The target is threonylcarbamoyl-AMP synthase from Muribaculaceae, possibly a single domain of it.

Target sequence: MIIERVYDSSINTKVIERAASLLDEGRLIAYPTDVNYAIGCHALRQASIDELCRLKGIDPRRQTLSVICNDMSQAAAYARIDNTAFRILRANLPGPFTFILPASTELPKVFKGRRSVGIRIPASPVARAIAEAIDAPLLSMTATDTDGTPLGEPDEVAVSYGDRSPIAMLIDAGSRRGDLTTVVDLTDPHSPEIIRQGAGQLI

Starting nanobody, numbered sequentially along its chain: QVQLQESGGGLVQPGGSLRLSCAASGSISSTYSNGWYRQAPGKQRELVAAISSSGRTNYADSVKGRFTISRDNAKNTVYLQMNSLKPEDTAVYYCTAFDNYTMRLYWGQGTQVTVSS

Predicted complex (target, then binder):
Amino acid sequence: MIIERVYDSSINTKVIERAASLLDEGRLIAYPTDVNYAIGCHALRQASIDELCRLKGIDPRRQTLSVICNDMSQAAAYARIDNTAFRILRANLPGPFTFILPASTELPKVFKGRRSVGIRIPASPVARAIAEAIDAPLLSMTATDTDGTPLGEPDEVAVSYGDRSPIAMLIDAGSRRGDLTTVVDLTDPHSPEIIRQGAGQLI
Amino acid sequence: QVQLQESGGGLVQPGGSLRLSCAASGSISSTYSNGWYRQAPGKQRELVAAISSSGRTNYADSVKGRFTISRDNAKNTVYLQMNSLKPEDTAVYYCTAFDNYTMRLYWGQGTQVTVSS
């Protein structure tokens, strides 16, 4: 596992380009978000999604998967966003939210079984820059210790995933609080519902 | 699969206190986040208090400083301590468990809290 340091205020584009190259090859990476560290892959590559699910012990048929997009334009390509949903998203993003929306047909069939996708546009620029560089959504699963506690420290991520893990790269952008996103069910935009209260305060 | 049962509701005078309990069948592990919601007649259900899998708490502005959520994993129980109760707190209170692994939300049956003279 290669460890590369970046700073939120001055993101090294060579590190982003290396991360994008690994993702385009189908590799897994660890990277910072605005709330914690995440493990991710290229969200349009079924084999990479399968490998990440095996690493995390997740059955993708039983769980809504979440992706990071760079901006609203990228999100609109992969989720169904009507005018009501758009107003809610614009008021709250970028920010520490996961909005559950109907998935578009542009996503792999693993998303089609549940017909929904979690959309994130994090305030932290690193994950958005990666999604921009690969021109695709970045699959996002929380990096956790063995007890399931979200990891905000890059050295803890390295300890938890470094030895026997298929993760090719960790992007170290310093500490995060180890929070979780606020999850909002927005599959019916006229009846939004918070289903997990995290760091975001829904407007 | 998690089943949740609330208890501790009832009638109380303004300024009084109640403690709600929520017993879970099955383990409330470090992978679950918990919450308390309330619904007054004719109103939409609202989140009142939340506790994350790591123990971080959040409260609605209307109850901040008066209500405290806590969790005892050994007893599989979530609590809501309600102090300085107001008539506006009258509602059915529901506990929840959110499985951060599956992203499923489980609801209890609800317990009535009535604050009146």

Every structure and outcome below comes from a structural model, so the effects are plausible predictions that no experiment has checked.

## Variant 1: T31S/N100D/Y101N

What happens when the binder takes T31S in CDR1 together with N100D and Y101N in CDR3?

The variant is a poorer predicted binder than the starting design, which stays as the working design. Originally, binder T31 only grazes target D147 and G148, and binder N100 hydrogen bonds to target R196. Binder Y101 is more involved: it rests against target G57 and I58, hydrogen bonds to the backbone of target G57 and D59, and uses its own backbone to bond to target Q63.

After the mutations, the model cannot place the binder reliably. Asparagine lacks tyrosine's reach and broad ring, which could matter here, but with simultaneous changes the loss cannot be assigned to any one of them.

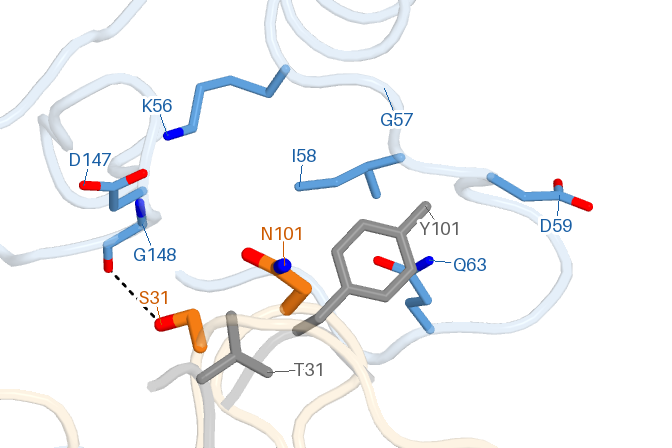
Binder Y101N and T31S near target G57, I58, D59, Q63, D147 and G148, with old side chains in gray, new ones in orange and target residues in blue. These views use one predicted model apiece and draw its polar contacts as dashes; only those that persist from model to model count as bonds in the text.

## Variant 2: F98Y

How does the binder respond to F98Y, which adds a hydroxyl to a CDR3 ring?

It becomes a poorer predicted binder, and F98 is kept. That phenylalanine lies against target I195 and R196, whereas the tyrosine variant has no dependable pose. Both isoleucine and the hydrocarbon stem of arginine suit a nonpolar ring. A hydroxyl needs extra room and a hydrogen-bonding partner, and this site may offer neither.

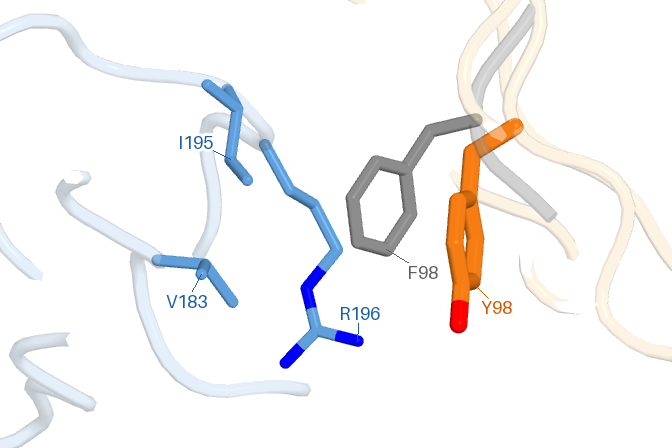
Binder F98Y, overlaid on the earlier pose, with target V183, I195 and R196.

## Variant 3: S33E/Y101F/L105W

What comes of combining S33E in CDR1 with Y101F and L105W in CDR3?

The result is a poorer predicted binder, so the working design is unchanged. Beforehand, binder S33 sits against target R196, binder L105 against target I195, and binder Y101 along the target's G57 to D59 stretch. The variant's placement is too uncertain to show new contacts.

Glutamate might seem a natural partner for arginine, but it needs more space than serine. Phenylalanine gives up tyrosine's hydrogen-bonding hydroxyl, and tryptophan is much bulkier than leucine. Any of these could contribute.

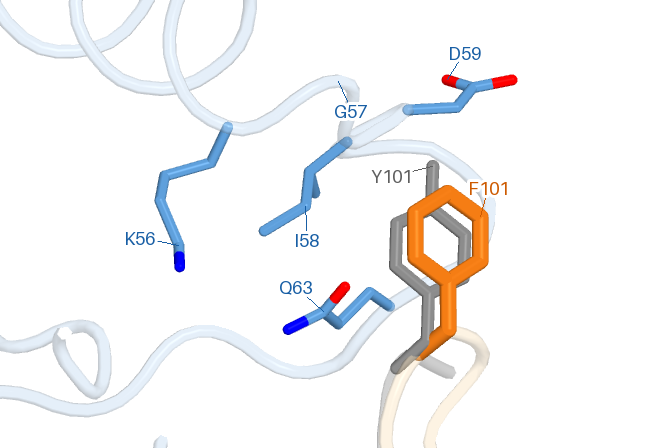
Binder Y101F, overlaid on the earlier pose, with target K56, G57, I58, D59 and Q63.

## Variant 4: S30A/N58I/Y101V

How does the design fare with S30A, N58I and Y101V, a nonpolar replacement in each CDR?

This combination makes a poorer predicted binder and is dropped. In the working design, binder S30 hydrogen bonds to the backbone of target D147, binder N58 leans on target Q197, and binder Y101 bonds to the backbone of target G57 and D59. None of the replacement side chains can form hydrogen bonds, and no convincing complex emerges. Lost polar interactions are a reasonable explanation, though the individual effects are unresolved.

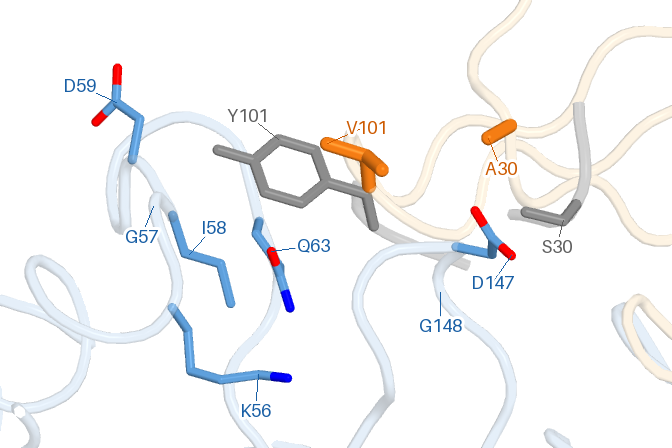
Binder Y101V and S30A, overlaid on the earlier pose, with target G57, I58, D59, Q63, D147 and G148.

## Variant 5: L105W

What does the CDR3 mutation L105W do by itself?

Alone, it gives a poorer predicted binder, and leucine stays. Binder L105 makes a hydrophobic contact with target I195, but with tryptophan the model settles on no clear binding mode. The large, rigid indole probably fits badly beside this target strand. This mutation could therefore account for the outcome of variant 3, although that does not clear its companions there.

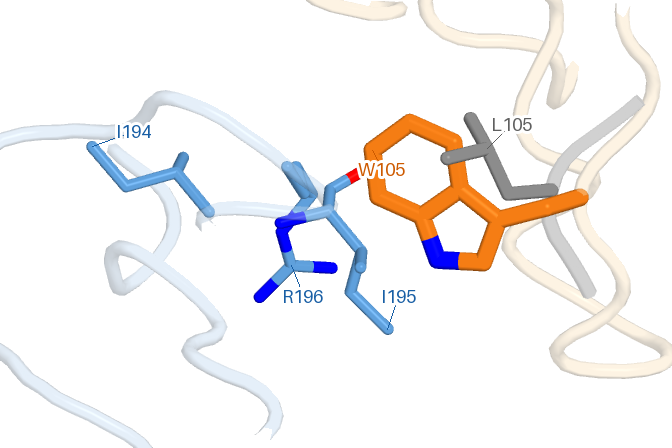
Binder L105W, overlaid on the earlier pose, with target I194, I195 and R196.

## Variant 6: T31A

What is the effect of T31A in CDR1?

The variant is a better predicted binder and becomes the working design. Binder T31 only brushes target D147 and G148, and A31 has no consistent contact with the target. Elsewhere, binder R56 stops packing against target D179. These contacts do not explain the gain. Removing a branched polar side chain may let CDR1 settle more comfortably, but that is conjecture.

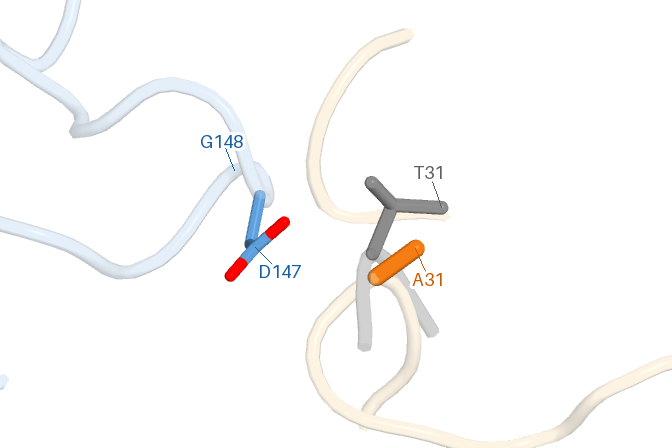
Binder T31A beside target D147 and G148.

## Variant 7: N100D/M103F

Where does the CDR3 pair N100D/M103F take the working design?

It yields a much poorer predicted binder, and the pair is set aside. Before the change, binder N100 hydrogen bonds to target R196, while binder M103 lies against the hydrophobic target residues I100 and V183. In principle, aspartate could pair with the arginine and phenylalanine could cover the hydrophobic patch. Yet the variant has no trustworthy pose in which to check either idea, and this comparison cannot separate the mutations.

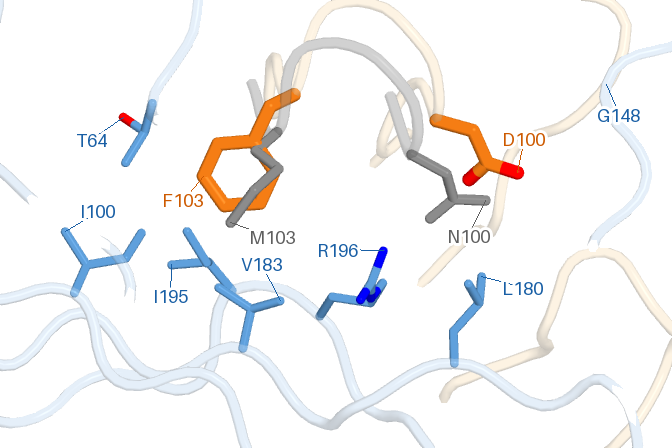
Binder M103F and N100D, overlaid on the earlier pose, with target T64, I100, L180, V183 and R196.

## Variant 8: N58D/M103F

And what if M103F is paired with N58D in CDR2?

Now the design is a much better predicted binder, and both mutations are carried forward. Binder D58 does what N58 does in the preceding design, resting on target Q197 and hydrogen bonding to target Q201. Binder F103 keeps methionine's contacts with target I100 and V183 and extends to target T64 and T98.

A flat aromatic ring suits a surface of aliphatic side chains and threonine methyl groups, so broader packing is a plausible source of the gain. Neither mutation is tested alone, however, and the contrast with variant 7 shows that F103 does not guarantee an improvement.

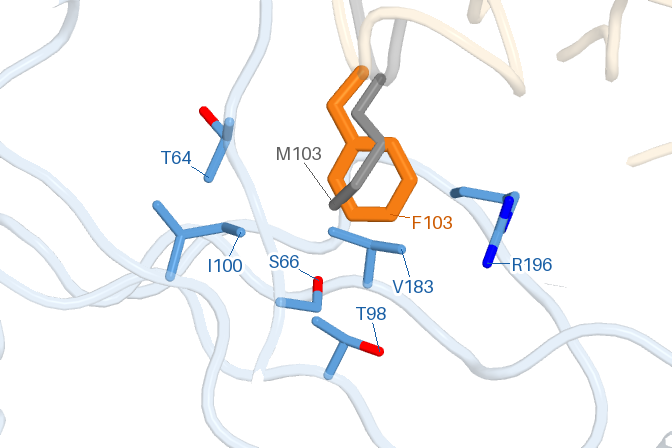
Binder M103F among target T64, S66, T98, I100, V183 and R196.

## Variant 9: F103R

What follows when F103R puts a positive charge at this CDR3 position?

A much poorer predicted binder results, so F103 remains. The phenylalanine covers target T64, T98, I100 and V183. With arginine, the binder adopts a different pose, in which R103 forms a salt bridge with target D172 but also presses against the like-charged target R5. The likely reading is that the original, largely nonpolar patch accommodates a charge badly. A salt bridge somewhere else is no sign of progress.

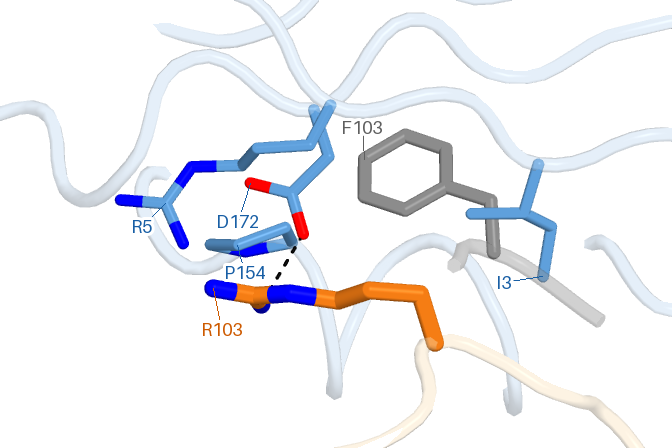
Binder F103R, with the old binder overlaid on the new pose, near target I3, R5, P154 and D172.

## Variant 10: N100D

What does N100D in CDR3 do as the only mutation?

The design turns into a poorer predicted binder, and N100 is retained for now. Both asparagine and aspartate at this binder position touch target L180, and the hydrogen bond to target R196 becomes a salt bridge. That looks favorable, so the contacts alone do not account for the decline. One possibility is that, in this version of the loop, stripping water from a carboxylate beside leucine costs more than the charge pair returns.

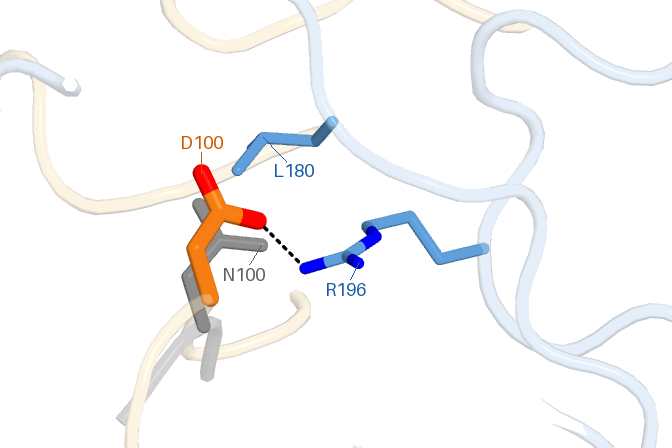
Binder N100D with target L180 and R196.

## Variant 11: S52T/N100D/Y101N

How does N100D fare alongside S52T in CDR2 and Y101N in CDR3?

Together they make a better predicted binder, which becomes the working design. Binder S52 has no steady partner, while T52 lightly touches target L180, Q197 and G198. Binder D100 forms the salt bridge with target R196, this time without packing against target L180. Binder N101 loses tyrosine's contact with target K56 but keeps the one with target I58, along with its own backbone hydrogen bond to target Q63. Binder R56 also gains a contact with target A199.

Since N100D alone is unfavorable, S52T, Y101N or both apparently offset its cost, perhaps by letting the aspartate sit away from the leucine. N100D and Y101N also appear in variant 1, with the opposite outcome, so their value seems to depend on the surrounding sequence.

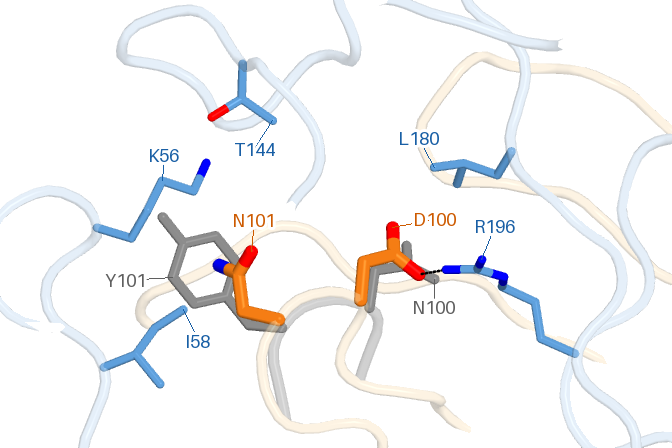
Binder Y101N and N100D with target K56, I58, T144, L180 and R196.

## Variant 12: F98L/T102K

What do F98L and T102K, both in CDR3, do to the design?

They leave it a much poorer predicted binder, and neither is adopted. In the working design, binder F98 spans target V183, I195 and R196, and the backbone of binder T102 hydrogen bonds to the backbone of target T64. The variant cannot be positioned with confidence. Leucine may cover the patch less fully than a ring, and a long, charged lysine could disturb the backbone pairing. The first idea agrees with the sensitivity seen for F98Y, but either mutation could be responsible.

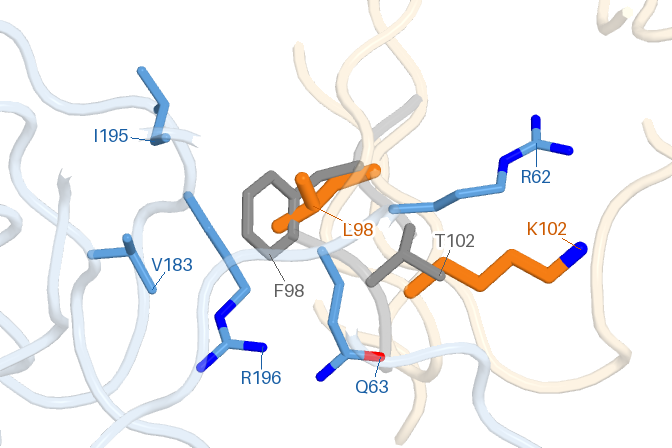
Binder F98L and T102K, overlaid on the earlier pose, with target R62, Q63, V183, I195 and R196.

## Variant 13: L105A

What happens when L105A shortens this CDR3 side chain?

The variant is about as good a predicted binder as the working design, which keeps its leucine. Alanine gives up the contact between binder L105 and target I195 at no clear cost. Taken with L105W, this suggests that the position contributes little packing and tolerates trimming more readily than added bulk, although the two mutations are tested in different backgrounds.

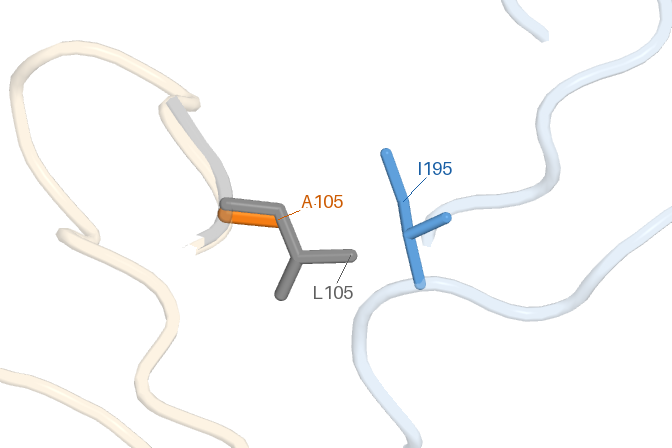
Binder L105A next to target I195.

## Variant 14: I28T

What is the outcome of I28T in CDR1?

This mutation produces a better predicted binder and is carried forward. Neither isoleucine nor threonine at binder position 28 makes steady contact with the target, and the backbone hydrogen bond from binder N101 to target Q63 is lost. The contacts therefore offer no explanation. Threonine keeps isoleucine's branched shape while being smaller and more polar, so an indirect effect on the loop is possible.

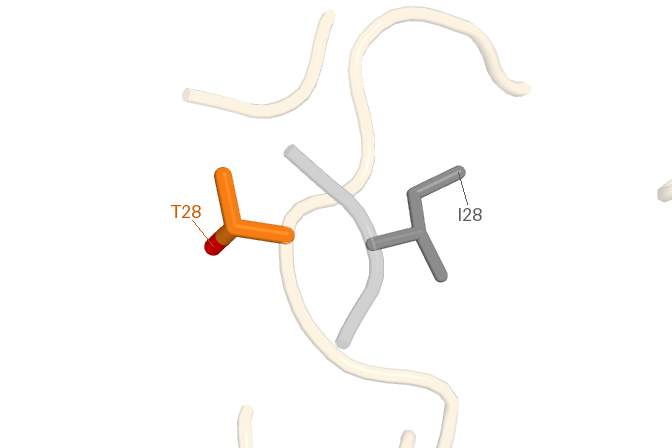
Binder I28T, with no target residue close enough to be drawn.

## Variant 15: T52N/S54G/D58W

How does CDR2 respond to T52N/S54G/D58W?

The variant comes out a poorer predicted binder, and the working design stands. Where binder T52 only skims the target, N52 hydrogen bonds to target D179 and packs against target L180. Binder G54 loses serine's contact with target P150. Binder W58, like D58, rests on target Q197 and hydrogen bonds to target Q201, so its extra bulk reaches no new partner.

Elsewhere, binder A31 and N101 pick up contacts with target G148 and I58, respectively. However, binder R56 leaves target A199, and binder R104 approaches the like-charged target R62. That repulsion, the lost packing or glycine's flexibility may outweigh the new contacts, but no single mutation can be blamed.

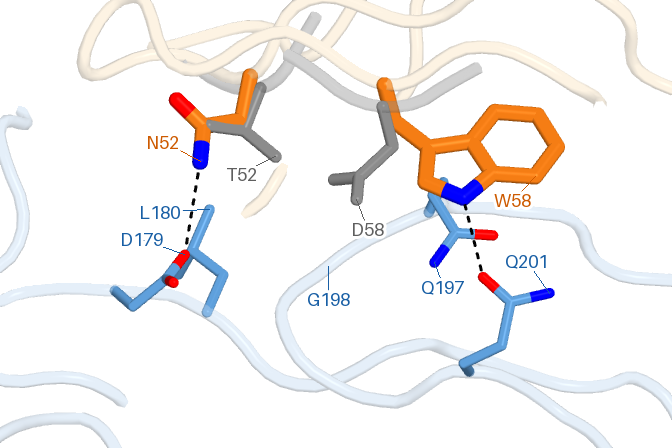
Binder D58W and T52N with target D179, L180, Q197, G198 and Q201.

## What this target wants

The best design overall is variant 14, which carries I28T/T31A/S52T/N58D/N100D/Y101N/M103F. It is a much better predicted binder than the starting nanobody, and its interface is modelled with confidence.

Final sequence: QVQLQESGGGLVQPGGSLRLSCAASGSTSSAYSNGWYRQAPGKQRELVAAITSSGRTDYADSVKGRFTISRDNAKNTVYLQMNSLKPEDTAVYYCTAFDDNTFRLYWGQGTQVTVSS

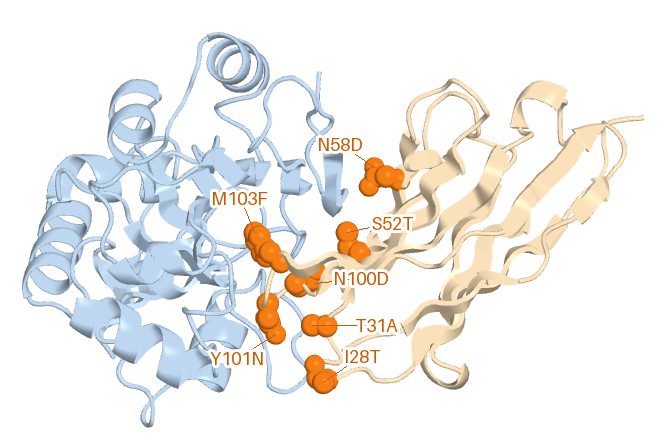
The whole final complex, with the target in pale blue, the binder in pale orange and side chains that differ from the start as orange spheres.

The predictions favor nonpolar rings at two CDR3 positions. Binder F98 covers target V183, I195 and R196, and binder F103 covers target T64, T98 and V183. Between them, binder T102 rests on target Q63, and binder D100 pairs with target R196, although aspartate is favored only in company with S52T/Y101N. Binder S33 also lies against target R196.

The rest of the modelled interface centers on the target's stretch from E193 to Q201. In the binder's framework, R45 forms a salt bridge with target E193, Y37 hydrogen bonds to the backbone of target I194, and L47 joins CDR2's A50 against target Q197. Binder R56 pairs with target D179 and bonds to the backbone of target G198, despite lying near target R177. These residues are never mutated, so their importance is inferred from contacts alone. Small polar side chains appear to suit binder position 58, against target Q197 and Q201, and position 54, against target P150. In CDR1, the predictions prefer threonine at 28 and alanine at 31, though neither steadily touches the target.

The predictions disfavor a hydroxyl on the ring at binder position 98, arginine at 103 and tryptophan at 105, where leucine or even alanine suffices. They also argue against adding a salt bridge or hydrogen bond on appearance alone, since its value here seems to depend on the residues around it.